Q: What chemical problem does this site on deoxyribosyltransferase pose for an antibody?

A: It mixes aromatic and aliphatic side chains with acidic groups and loops of exposed backbone. A binder has to cover the greasy parts while giving the polar groups partners in place of water.

Q: Here are the sequences, numbered sequentially along each chain rather than by an antibody scheme.

Target: MKIFISQPMQNKTDAEILAERERAIKAAKAKWGDDVEALESFFQGAPAEAKPLWFLGESLKVMADAGAVIVCKGWSNARGCKVEIVAAEAYKLPVFFMIGNKVYEFNE

Starting antibody: VH: EVQLQESGPSLVKPSQTLSLTCSVTGDSVTSRLWNWIRKFPGNKLEYMGYISYKGSTSYNPSLESRISITRDTSKNQYYLQLNSVTTEDTATYFCARNQFPDPFGYWGQGTTLTVSS VL: QAVVTQESALTTSPGETVTLTCRSSTGAITEDTVVNWVQEKPDHLFTGLIGGTSERMPGVPARFSGSLIGDKAALTITGAQTEDEAIYFCALYYSNNWVFGGGTKLTVL

Computed backbone of the complex, before any changes:
């Protein structure tokens, strides 16, 4: 199953972003099994003039291939995450939230 | 804007069945988790259970033998039934919307029910 | 069965920072614990403030924040206002059930 990881990026180092992504992948594998594949949502090598909205647009394109969305801690104060959640809900992608090392879903 | 409103009797006799209605506007009962919560005299809150967007239910284990939560999607309503009530079921009953991590963001005004002979 | 304990009452003044705490009888509240905070104002006016320990809901003023402090959950109001006078409940999630604390009555003088 392919998952999209929605995570706050602002004021975080690359190491912090990748560590939280790894926690989310580990939690997803604990829930759905080891064949979970995380879609690329941490972009490197963007165009020199890319603005934040460009990155959000790329994230939404990647999310189109997802079977589920996992939302990381801090999302309520992250503009990109809030837009991604709205999009996921509007297009009926299941949305799950990270609390600590676990993934929570209350719609099943 | 999402609004929830409880309705039902204000008085029920012991051993009877309590039945309450929650009417929902501004959202669909097929879209979130729809909860019942009660507040006892003395200001203690007790979570009772929910009905989900798919119509599945989950109940507080302490009430599981007596509680039923149902819905009518055509009326956009959901319901609480509590069987075999006693005076200890006297409380204010609230409907509330939740979907994780929503912290019960929307509540009804509450309806007070007294169980008395 | 879990008992969730809160301060019964706290008093603060406008502009002060106040912290409300929430403790579980079953052990430490950790980053793996799902913690919600709700506010009750007069005439049973309930609103949700904080979900998932620290996630502030839309429309909730930025002065409200949720965190962990030691083995407890905490709700902090930075720069309290007179309209913050209310009863505050925490709720902990255990196996498809929510357990509410006894509530903290906050007075703002």
């Amino acid at each position: 199953m392919k998952i999209f990881i929605s995570q706050p990026m602002q004021n975080k180092t690359d190491a912090e972003i990748l560590a939280e992504r790894e926690r989310a992948i580990k939690a997803a594998k604990a829930k759905w099994g080891d064949d979970v594949e995380a879609l690329e949502s941490f972009f490197q090598g963007a165009p020199a003039e890319a603005k934040p909205l460009w990155f959000l647009g790329e994230s939404l394109k990647v999310m189109a291939d997802a079977g589920a969305v996992i939302v990381c801690k801090g999302w309520s104060n992250a503009r990109g995450c809030k837009v991604e959640i709205v999009a996921a809900e509007a297009y009926k992608l299941p949305v799950f939230f990270m609390i600590g090392n676990k993934v929570y879903e209350f719609n099943e | 804007e999402v609004q929830l409103q409880e309705s039902g009797p204000s008085l029920v006799k012991p051993s009877q069945t309590l039945s309450l209605t929650c009417s929902v506007t501004g959202d669909s009962v097929t879209s979130r988790l729809w909860n019942w919560i009660r507040k006892f005299p003395g200001n203690k809150l007790e979570y009772m259970g929910y009905i989900s967007y798919k119509g599945s239910t989950s109940y507080n284990p302490s009430l599981e033998s007596r509680i039923s939560i149902t819905r009518d999607t055509s009326k956009n309503q959901y319901y609480l039934q509590l069987n075999s009530v006693t005076t200890e079921d006297t409380a204010t009953y609230f409907c509330a919307r939740n979907q994780f991590p929503d912290p019960f963001g929307y509540w009804g005004q509450g309806t007070t029910l007294t169980v008395s002979s | 069965q879990a008992v969730v304990t809160q301060e019964s009452a706290l008093t603060t003044s406008p502009g002060e920072t106040v912290t409300l705490t929430c403790r579980s009888s079953t052990g430490a509240i950790t980053e793996d614990t799902v913690v919600n905070w709700v506010q009750e104002k007069p005439d049973h006016l309930f609103t949700g403030l904080i979900g998932g320990t620290s996630e502030r809901m839309p429309g909730v003023p930025a002065r409200f924040s949720g965190s962990l402090i030691g083995d407890k959950a905490a709700l902090t109001i930075t720069g309290a206002q007179t309209e913050d006078e209310a009863i505050y409940f925490c709720a902990l999630y255990y196996s498809n059930n929510w357990v509410f604390g006894g509530g903290t009555k906050l007075t703002v003088l």

How do they meet?

A: Heavy Phe100, heavy Pro101, light Val34 and light Tyr93 cover the target's Trp75, Phe97, Ile99, Tyr104 and Phe106. Light Glu55 and light Asp32 hydrogen-bond to target loops, and heavy Arg32 forms a salt bridge with target Glu89. All structures and binding changes here are computed, not measured. Each round is compared with the reference, the best design so far.

Q: What does the first round, heavy Phe100Arg/Pro101Ser with light Tyr93Arg, do?

A: It gives a large predicted loss. The old residues lie against target Trp75, Phe97, Tyr104 and Phe106, and the variant cannot be placed reliably. Charged and polar groups probably suit this aromatic surface poorly, though no single replacement can be blamed.

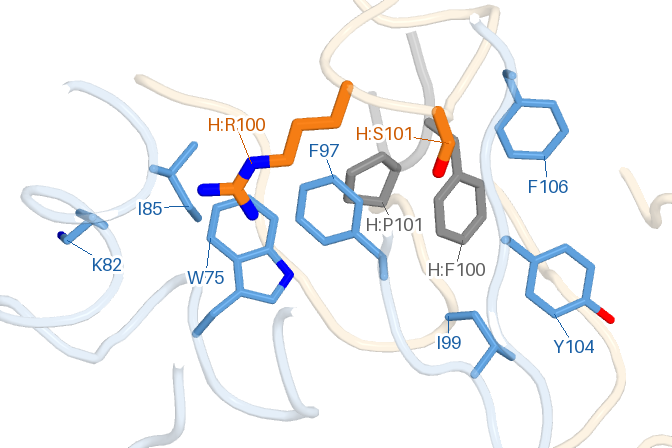
Heavy Phe100Arg/Pro101Ser overlaid on the reference pose near target Trp75, Phe97 and Tyr104, with old side chains gray, new ones orange and target residues blue. The close-ups each come from a single predicted structure, whose polar contacts are dashed; only those that persist from model to model count as bonds in the text.

Q: What about heavy Leu33Phe/Phe100Lys with light Arg56Leu?

A: That is predicted to destabilize the complex. Heavy Lys100 keeps target Phe97 and trades Tyr104 for a salt bridge with Glu105. Heavy position 33 loses target Phe106, and heavy Tyr53 loses target Asn107, while the backbone bond from light position 56 to target Ser76 survives. The new charge pair apparently cannot repay the lost packing.

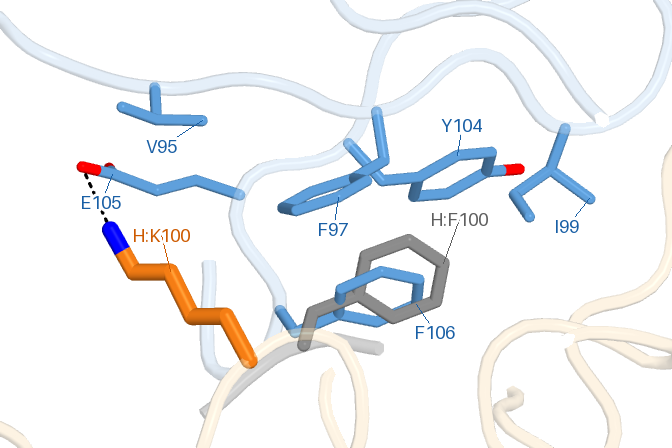
Heavy Phe100Lys beside target Phe97, Tyr104 and Glu105.

Q: And heavy Ser56Ile with light Glu55Val?

A: The predicted loss is large, with no dependable pose. Heavy Ser56 only grazes target Glu108, but light Glu55 bonds to the backbone of target Gly74, Trp75 and Ser76 and to the Ser76 hydroxyl. Valine's side chain cannot accept hydrogen bonds, making it the likelier cause.

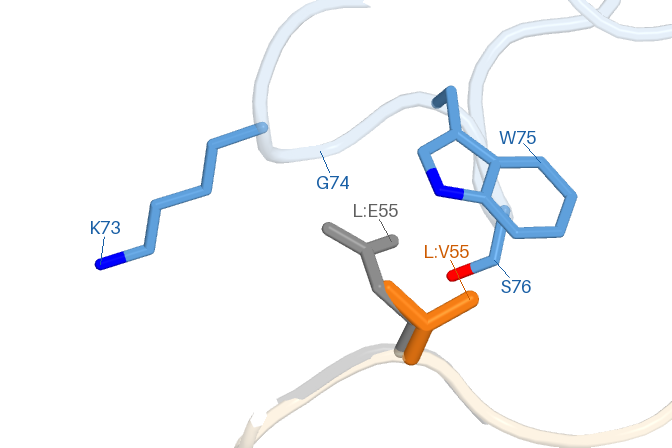
Light Glu55Val overlaid on the reference pose at target Gly74, Trp75 and Ser76.

Q: How does heavy Gln99Thr/Phe100Ile with light Asp32Ile fare?

A: It is predicted to destabilize the complex greatly, and its placement is uncertain. Heavy Gln99 hardly reaches target Glu89, so the cost more plausibly comes from removing the ring against target Phe97 and Tyr104, or the carboxylate bonded to the target's Asn101 backbone.

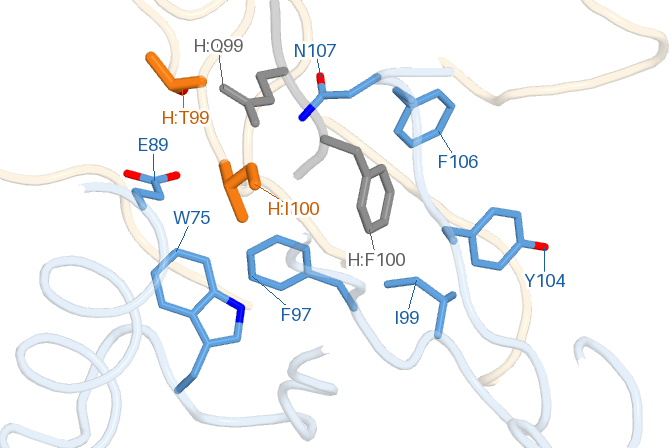
Heavy Gln99Thr/Phe100Ile overlaid on the reference pose near target Glu89, Phe97 and Tyr104.

Q: What comes of heavy Tyr53Lys with light Tyr93Lys?

A: A predicted gain, and this becomes the reference. Heavy Lys53 still rests on target Asn107 and adds a hydrogen bond between their backbones. Light Lys93 merely brushes target Tyr104, where tyrosine covers both Tyr104 and Phe106, so that ring seems dispensable. Heavy Phe100 also gains target Trp75, while heavy Pro101 loses target Phe97. Neither replacement can take sole credit.

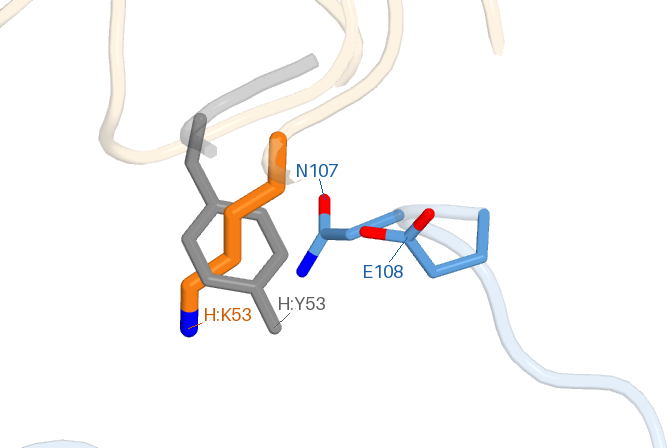
Heavy Tyr53Lys beside target Asn107 and Glu108.

Q: What does light Asp32Trp do alone?

A: It brings a large predicted loss. Aspartate bonds to the target's Asn101 backbone, whereas the tryptophan variant finds no convincing pose. That loop seems to prefer a small polar partner.

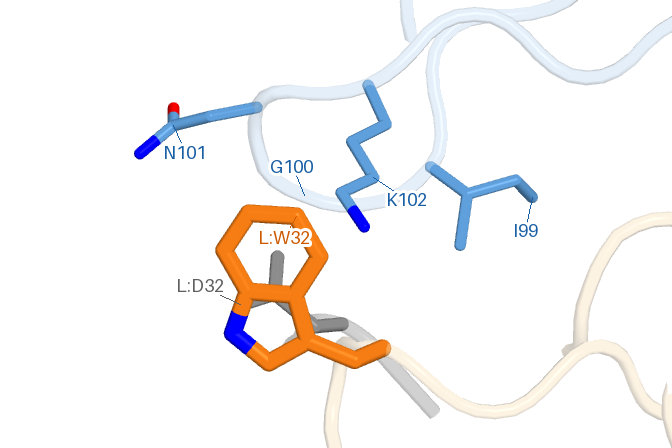
Light Asp32Trp near target Gly100 and Asn101.

Q: And heavy Pro103Ser?

A: This is predicted to destabilize the complex strongly, although neither residue holds a steady target contact. The pose shifts: heavy Pro101 moves from target Trp75 to Phe97, Tyr104 and Phe106, while heavy Asn98 and light Glu31 lose bonds to the target backbone. Proline's rigidity may keep the third heavy-chain binding loop in shape.

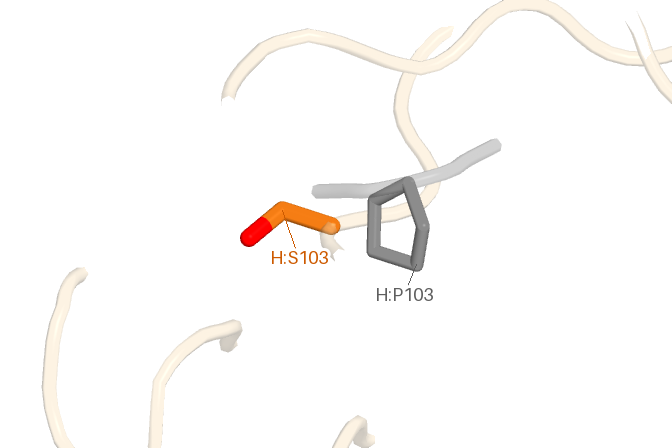
Heavy Pro103Ser, with the old binder overlaid on the new pose and no target residue near enough to draw.

Q: What happens with heavy Lys54Tyr?

A: A large loss is predicted, and no clear pose emerges. Heavy Lys54 lies against target Glu108 and bonds to it through its own backbone. A flexible, positive side chain probably suits this acidic chain end better than a ring.

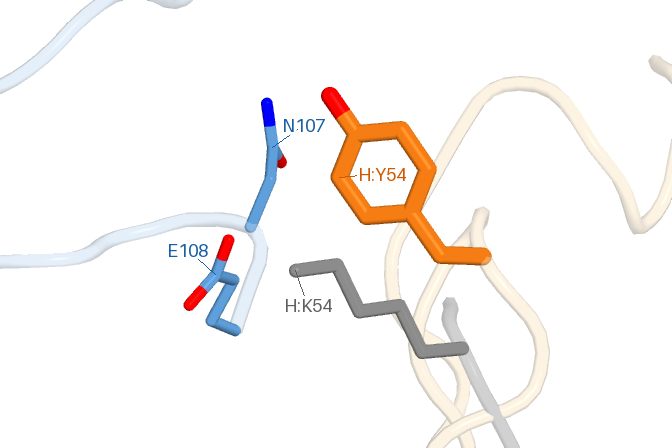
Heavy Lys54Tyr beside target Asn107 and Glu108.

Q: How about heavy Leu33Asn/Asn98Gln?

A: The pair gives a predicted loss. Both new residues bond to the target's Phe106 backbone, but heavy position 33 stops touching target Glu108, and heavy position 98 loses its bond to target Asn107. A looser hold on the target's tail may explain it.

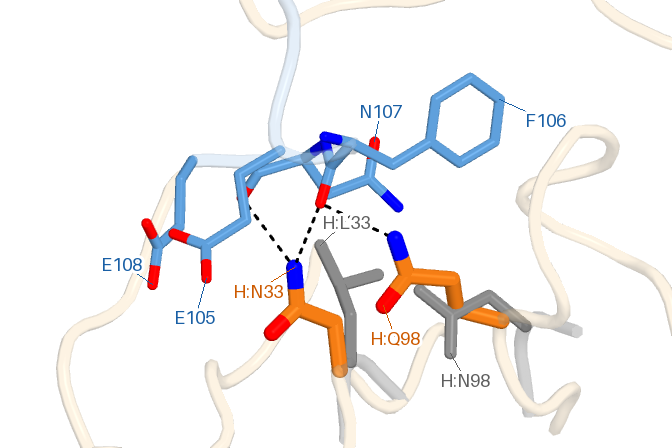
Heavy Leu33Asn/Asn98Gln along target Phe106, Asn107 and Glu108.

Q: What follows from heavy Lys53Arg/Asp102Phe with light Glu55Asp?

A: Together they are predicted to destabilize the complex. Light Asp55 preserves the bonds to the target's Gly74 loop, and heavy Phe102 gains contact with target Trp75. However, heavy Arg53 loses the backbone bond to target Asn107, and heavy Phe100 moves from target Trp75 and Phe106 toward Ile85, Glu89 and Val95. Either disturbance could be responsible.

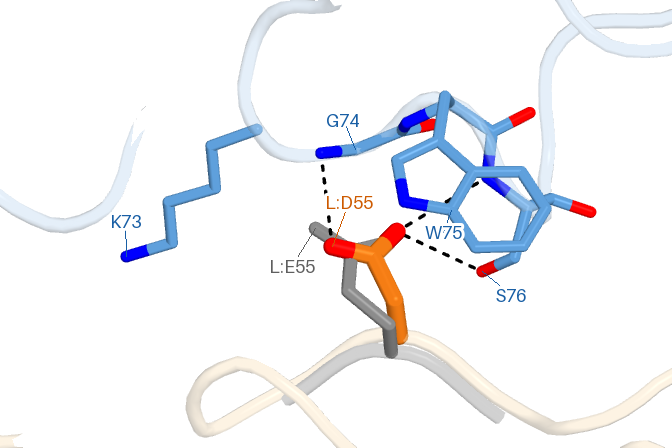
Light Glu55Asp at target Gly74, Trp75 and Ser76.

Q: And light Lys93Glu?

A: Reversing the charge yields a predicted loss. Both side chains only skim target Tyr104, so the contacts do not explain it.

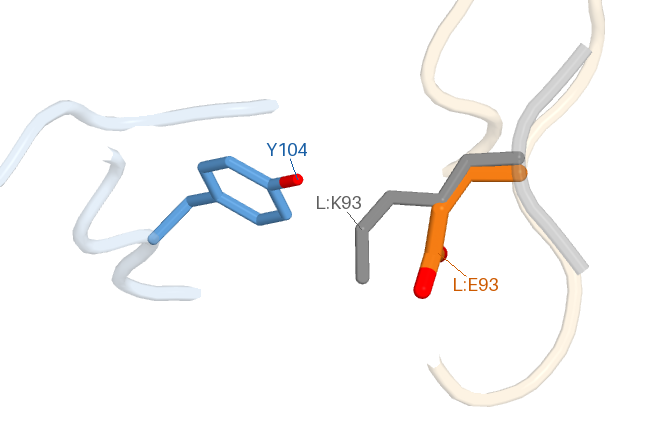
Light Lys93Glu near target Tyr104.

Q: What about heavy Gln99Val with light Val34Leu/Glu55Ile?

A: The result is a large predicted loss without a trustworthy pose. In the reference, heavy Gln99 has no lasting contact, light Val34 touches target Ile99, and light Glu55 bonds to target Gly74 and Ser76. Removing that carboxylate is again a plausible cause, though it is not isolated.

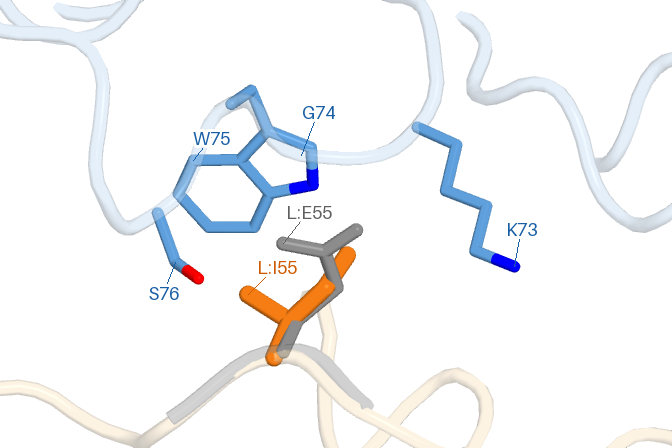
Light Glu55Ile overlaid on the reference pose at target Gly74, Trp75 and Ser76.

Q: How does heavy Ser31Thr/Phe100Tyr/Asp102Asn fare?

A: It is predicted to stabilize the complex and becomes the reference. Heavy Tyr100 keeps target Trp75, Phe97 and Phe106, adds packing against Ile85 and Glu89, and hydrogen-bonds to Glu89 and Asn107. Heavy Thr31 and heavy Asn102 gain only glancing contacts, with target Asn107 and Phe106 respectively. A hydroxyl-tipped ring seems well matched to a greasy patch with a polar rim, although all three replacements may contribute.

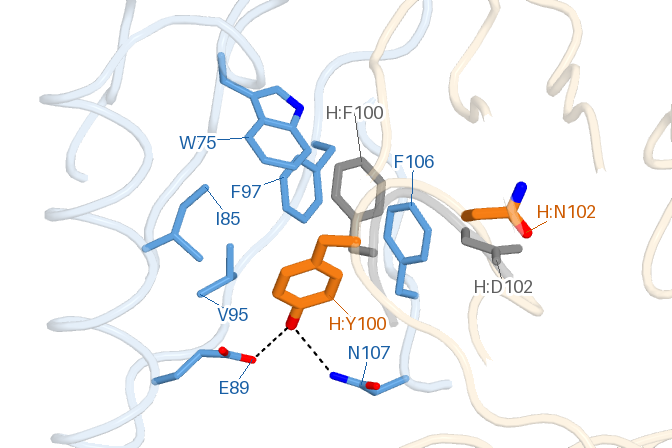
Heavy Phe100Tyr/Asp102Asn among target Trp75, Glu89, Phe97, Phe106 and Asn107.

Q: What does light Asp32Phe do?

A: It is predicted to destabilize the complex markedly. The ring lies against target Gly100 and Asn101, but the bond to the Asn101 backbone disappears, as does light Glu31's packing against target Gly100. As with tryptophan, bulk appears to be no substitute for that hydrogen bond.

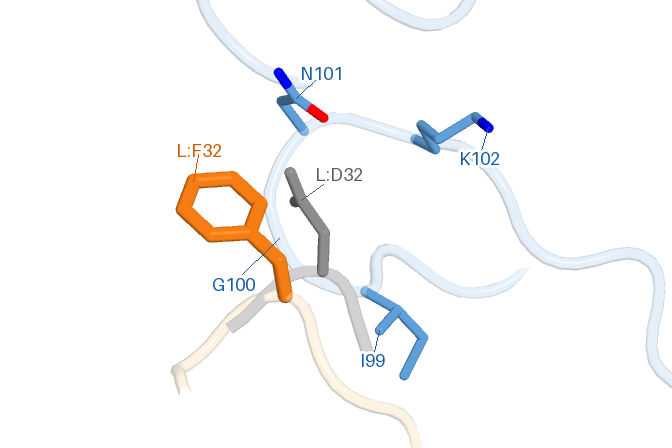
Light Asp32Phe near target Gly100 and Asn101.

Q: And heavy Pro103His?

A: That is a predicted loss. Proline lightly touches target Tyr104 and Phe106, while histidine makes no stable contact. The pose shifts, and heavy Tyr50 and heavy Ser52 lose their bonds to target Glu108. Despite new packing elsewhere, this again suggests that proline shapes the loop.

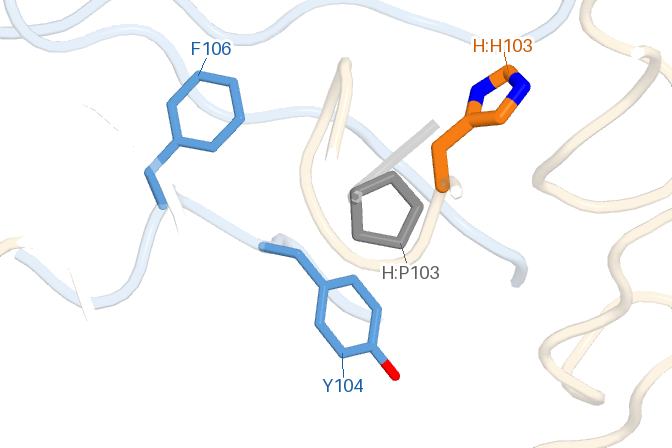
Heavy Pro103His near target Tyr104 and Phe106.

Q: What comes of heavy Lys53Tyr/Tyr100Phe?

A: Restoring these starting residues causes a large predicted loss. Both positions keep their packing, but heavy position 53 loses its backbone bond to target Asn107, and heavy position 100 its bonds to target Glu89 and Asn107. Heavy Lys54 also releases target Glu108. The polar network seems important, though the two replacements cannot be weighed separately.

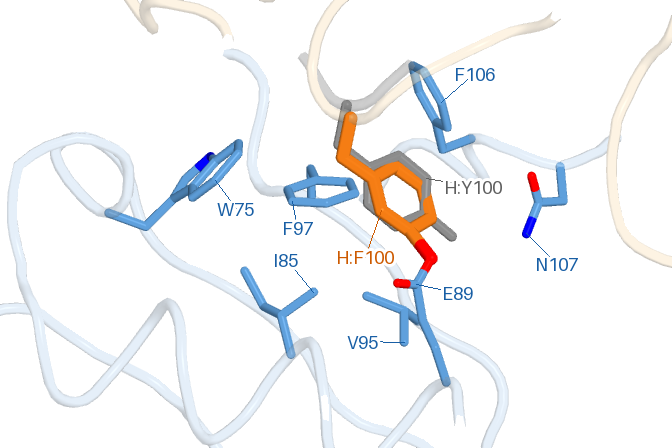
Heavy Tyr100Phe among target Trp75, Glu89, Phe97 and Asn107.

Q: How about light Glu55Tyr?

A: A large loss is predicted. Glutamate bonds to target Gly74 and Ser76, whereas the tyrosine variant has no settled pose. This round isolates the position and suggests that a bulky phenol cannot stand in for a carboxylate at this loop.

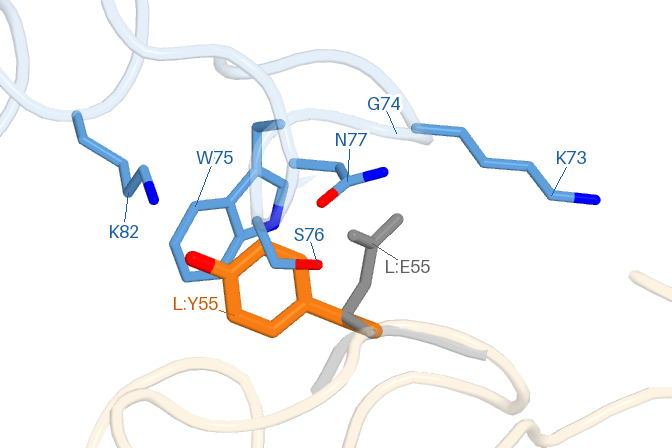
Light Glu55Tyr near target Gly74, Trp75, Ser76 and Asn77.

Q: What happens with heavy Trp34Arg?

A: It gives a predicted gain and becomes the reference. Neither residue touches the target steadily, so the effect is presumably indirect. Heavy Arg32 gains packing and heavy Leu33 a backbone bond, both with target Asn107, and heavy Pro103 settles against target Phe106. Meanwhile heavy Asn98 loses its bond to target Phe106, light Arg56 its bond to target Asn77, and light Glu55 its packing against target Trp75. These exchanges do not clearly explain the gain.

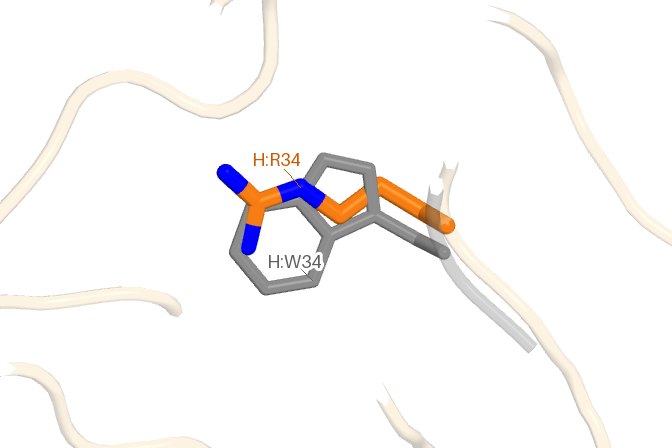
Heavy Trp34Arg, with no target residue near enough to draw.

Q: Which design is best overall?

A: This reference, which carries heavy Ser31Thr/Trp34Arg/Tyr53Lys/Phe100Tyr/Asp102Asn and light Tyr93Lys. It shows a large predicted gain over the start, with a confidently modelled interface.

Final antibody: VH: EVQLQESGPSLVKPSQTLSLTCSVTGDSVTTRLRNWIRKFPGNKLEYMGYISKKGSTSYNPSLESRISITRDTSKNQYYLQLNSVTTEDTATYFCARNQYPNPFGYWGQGTTLTVSS VL: QAVVTQESALTTSPGETVTLTCRSSTGAITEDTVVNWVQEKPDHLFTGLIGGTSERMPGVPARFSGSLIGDKAALTITGAQTEDEAIYFCALKYSNNWVFGGGTKLTVL

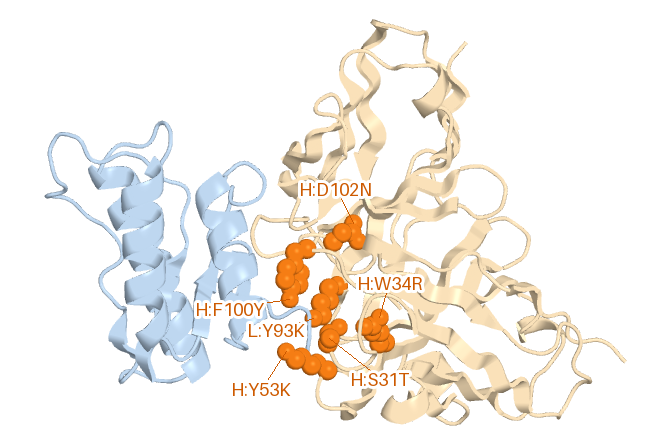
The whole final complex, with the target pale blue, the binder pale orange and side chains that differ from the start as orange spheres.

Q: So what does this target want from a binder?

A: The predictions favor an aromatic ring at heavy position 100, preferably tyrosine, covering target Trp75, Ile85, Phe97 and Phe106 while bonding to Glu89 and Asn107. They favor carboxylates at light positions 55 and 32, facing the backbone of the target's Gly74 and Asn101 loops. Heavy Leu33, Lys53, Lys54 and Asn98 hold the target's tail, and heavy Arg32 pairs with target Glu89. Proline at heavy 103 and arginine at heavy 34 seem to help indirectly, and lysine is preferred to glutamate at light 93.

They disfavor hydrophobic or aromatic replacements for those two light-chain carboxylates, tyrosine at heavy 54, and removal of heavy Pro103. Designs without a ring at heavy 100 also show predicted losses, though always alongside other replacements. Added packing or a new salt bridge is not expected to help if it costs the contacts that position the antibody.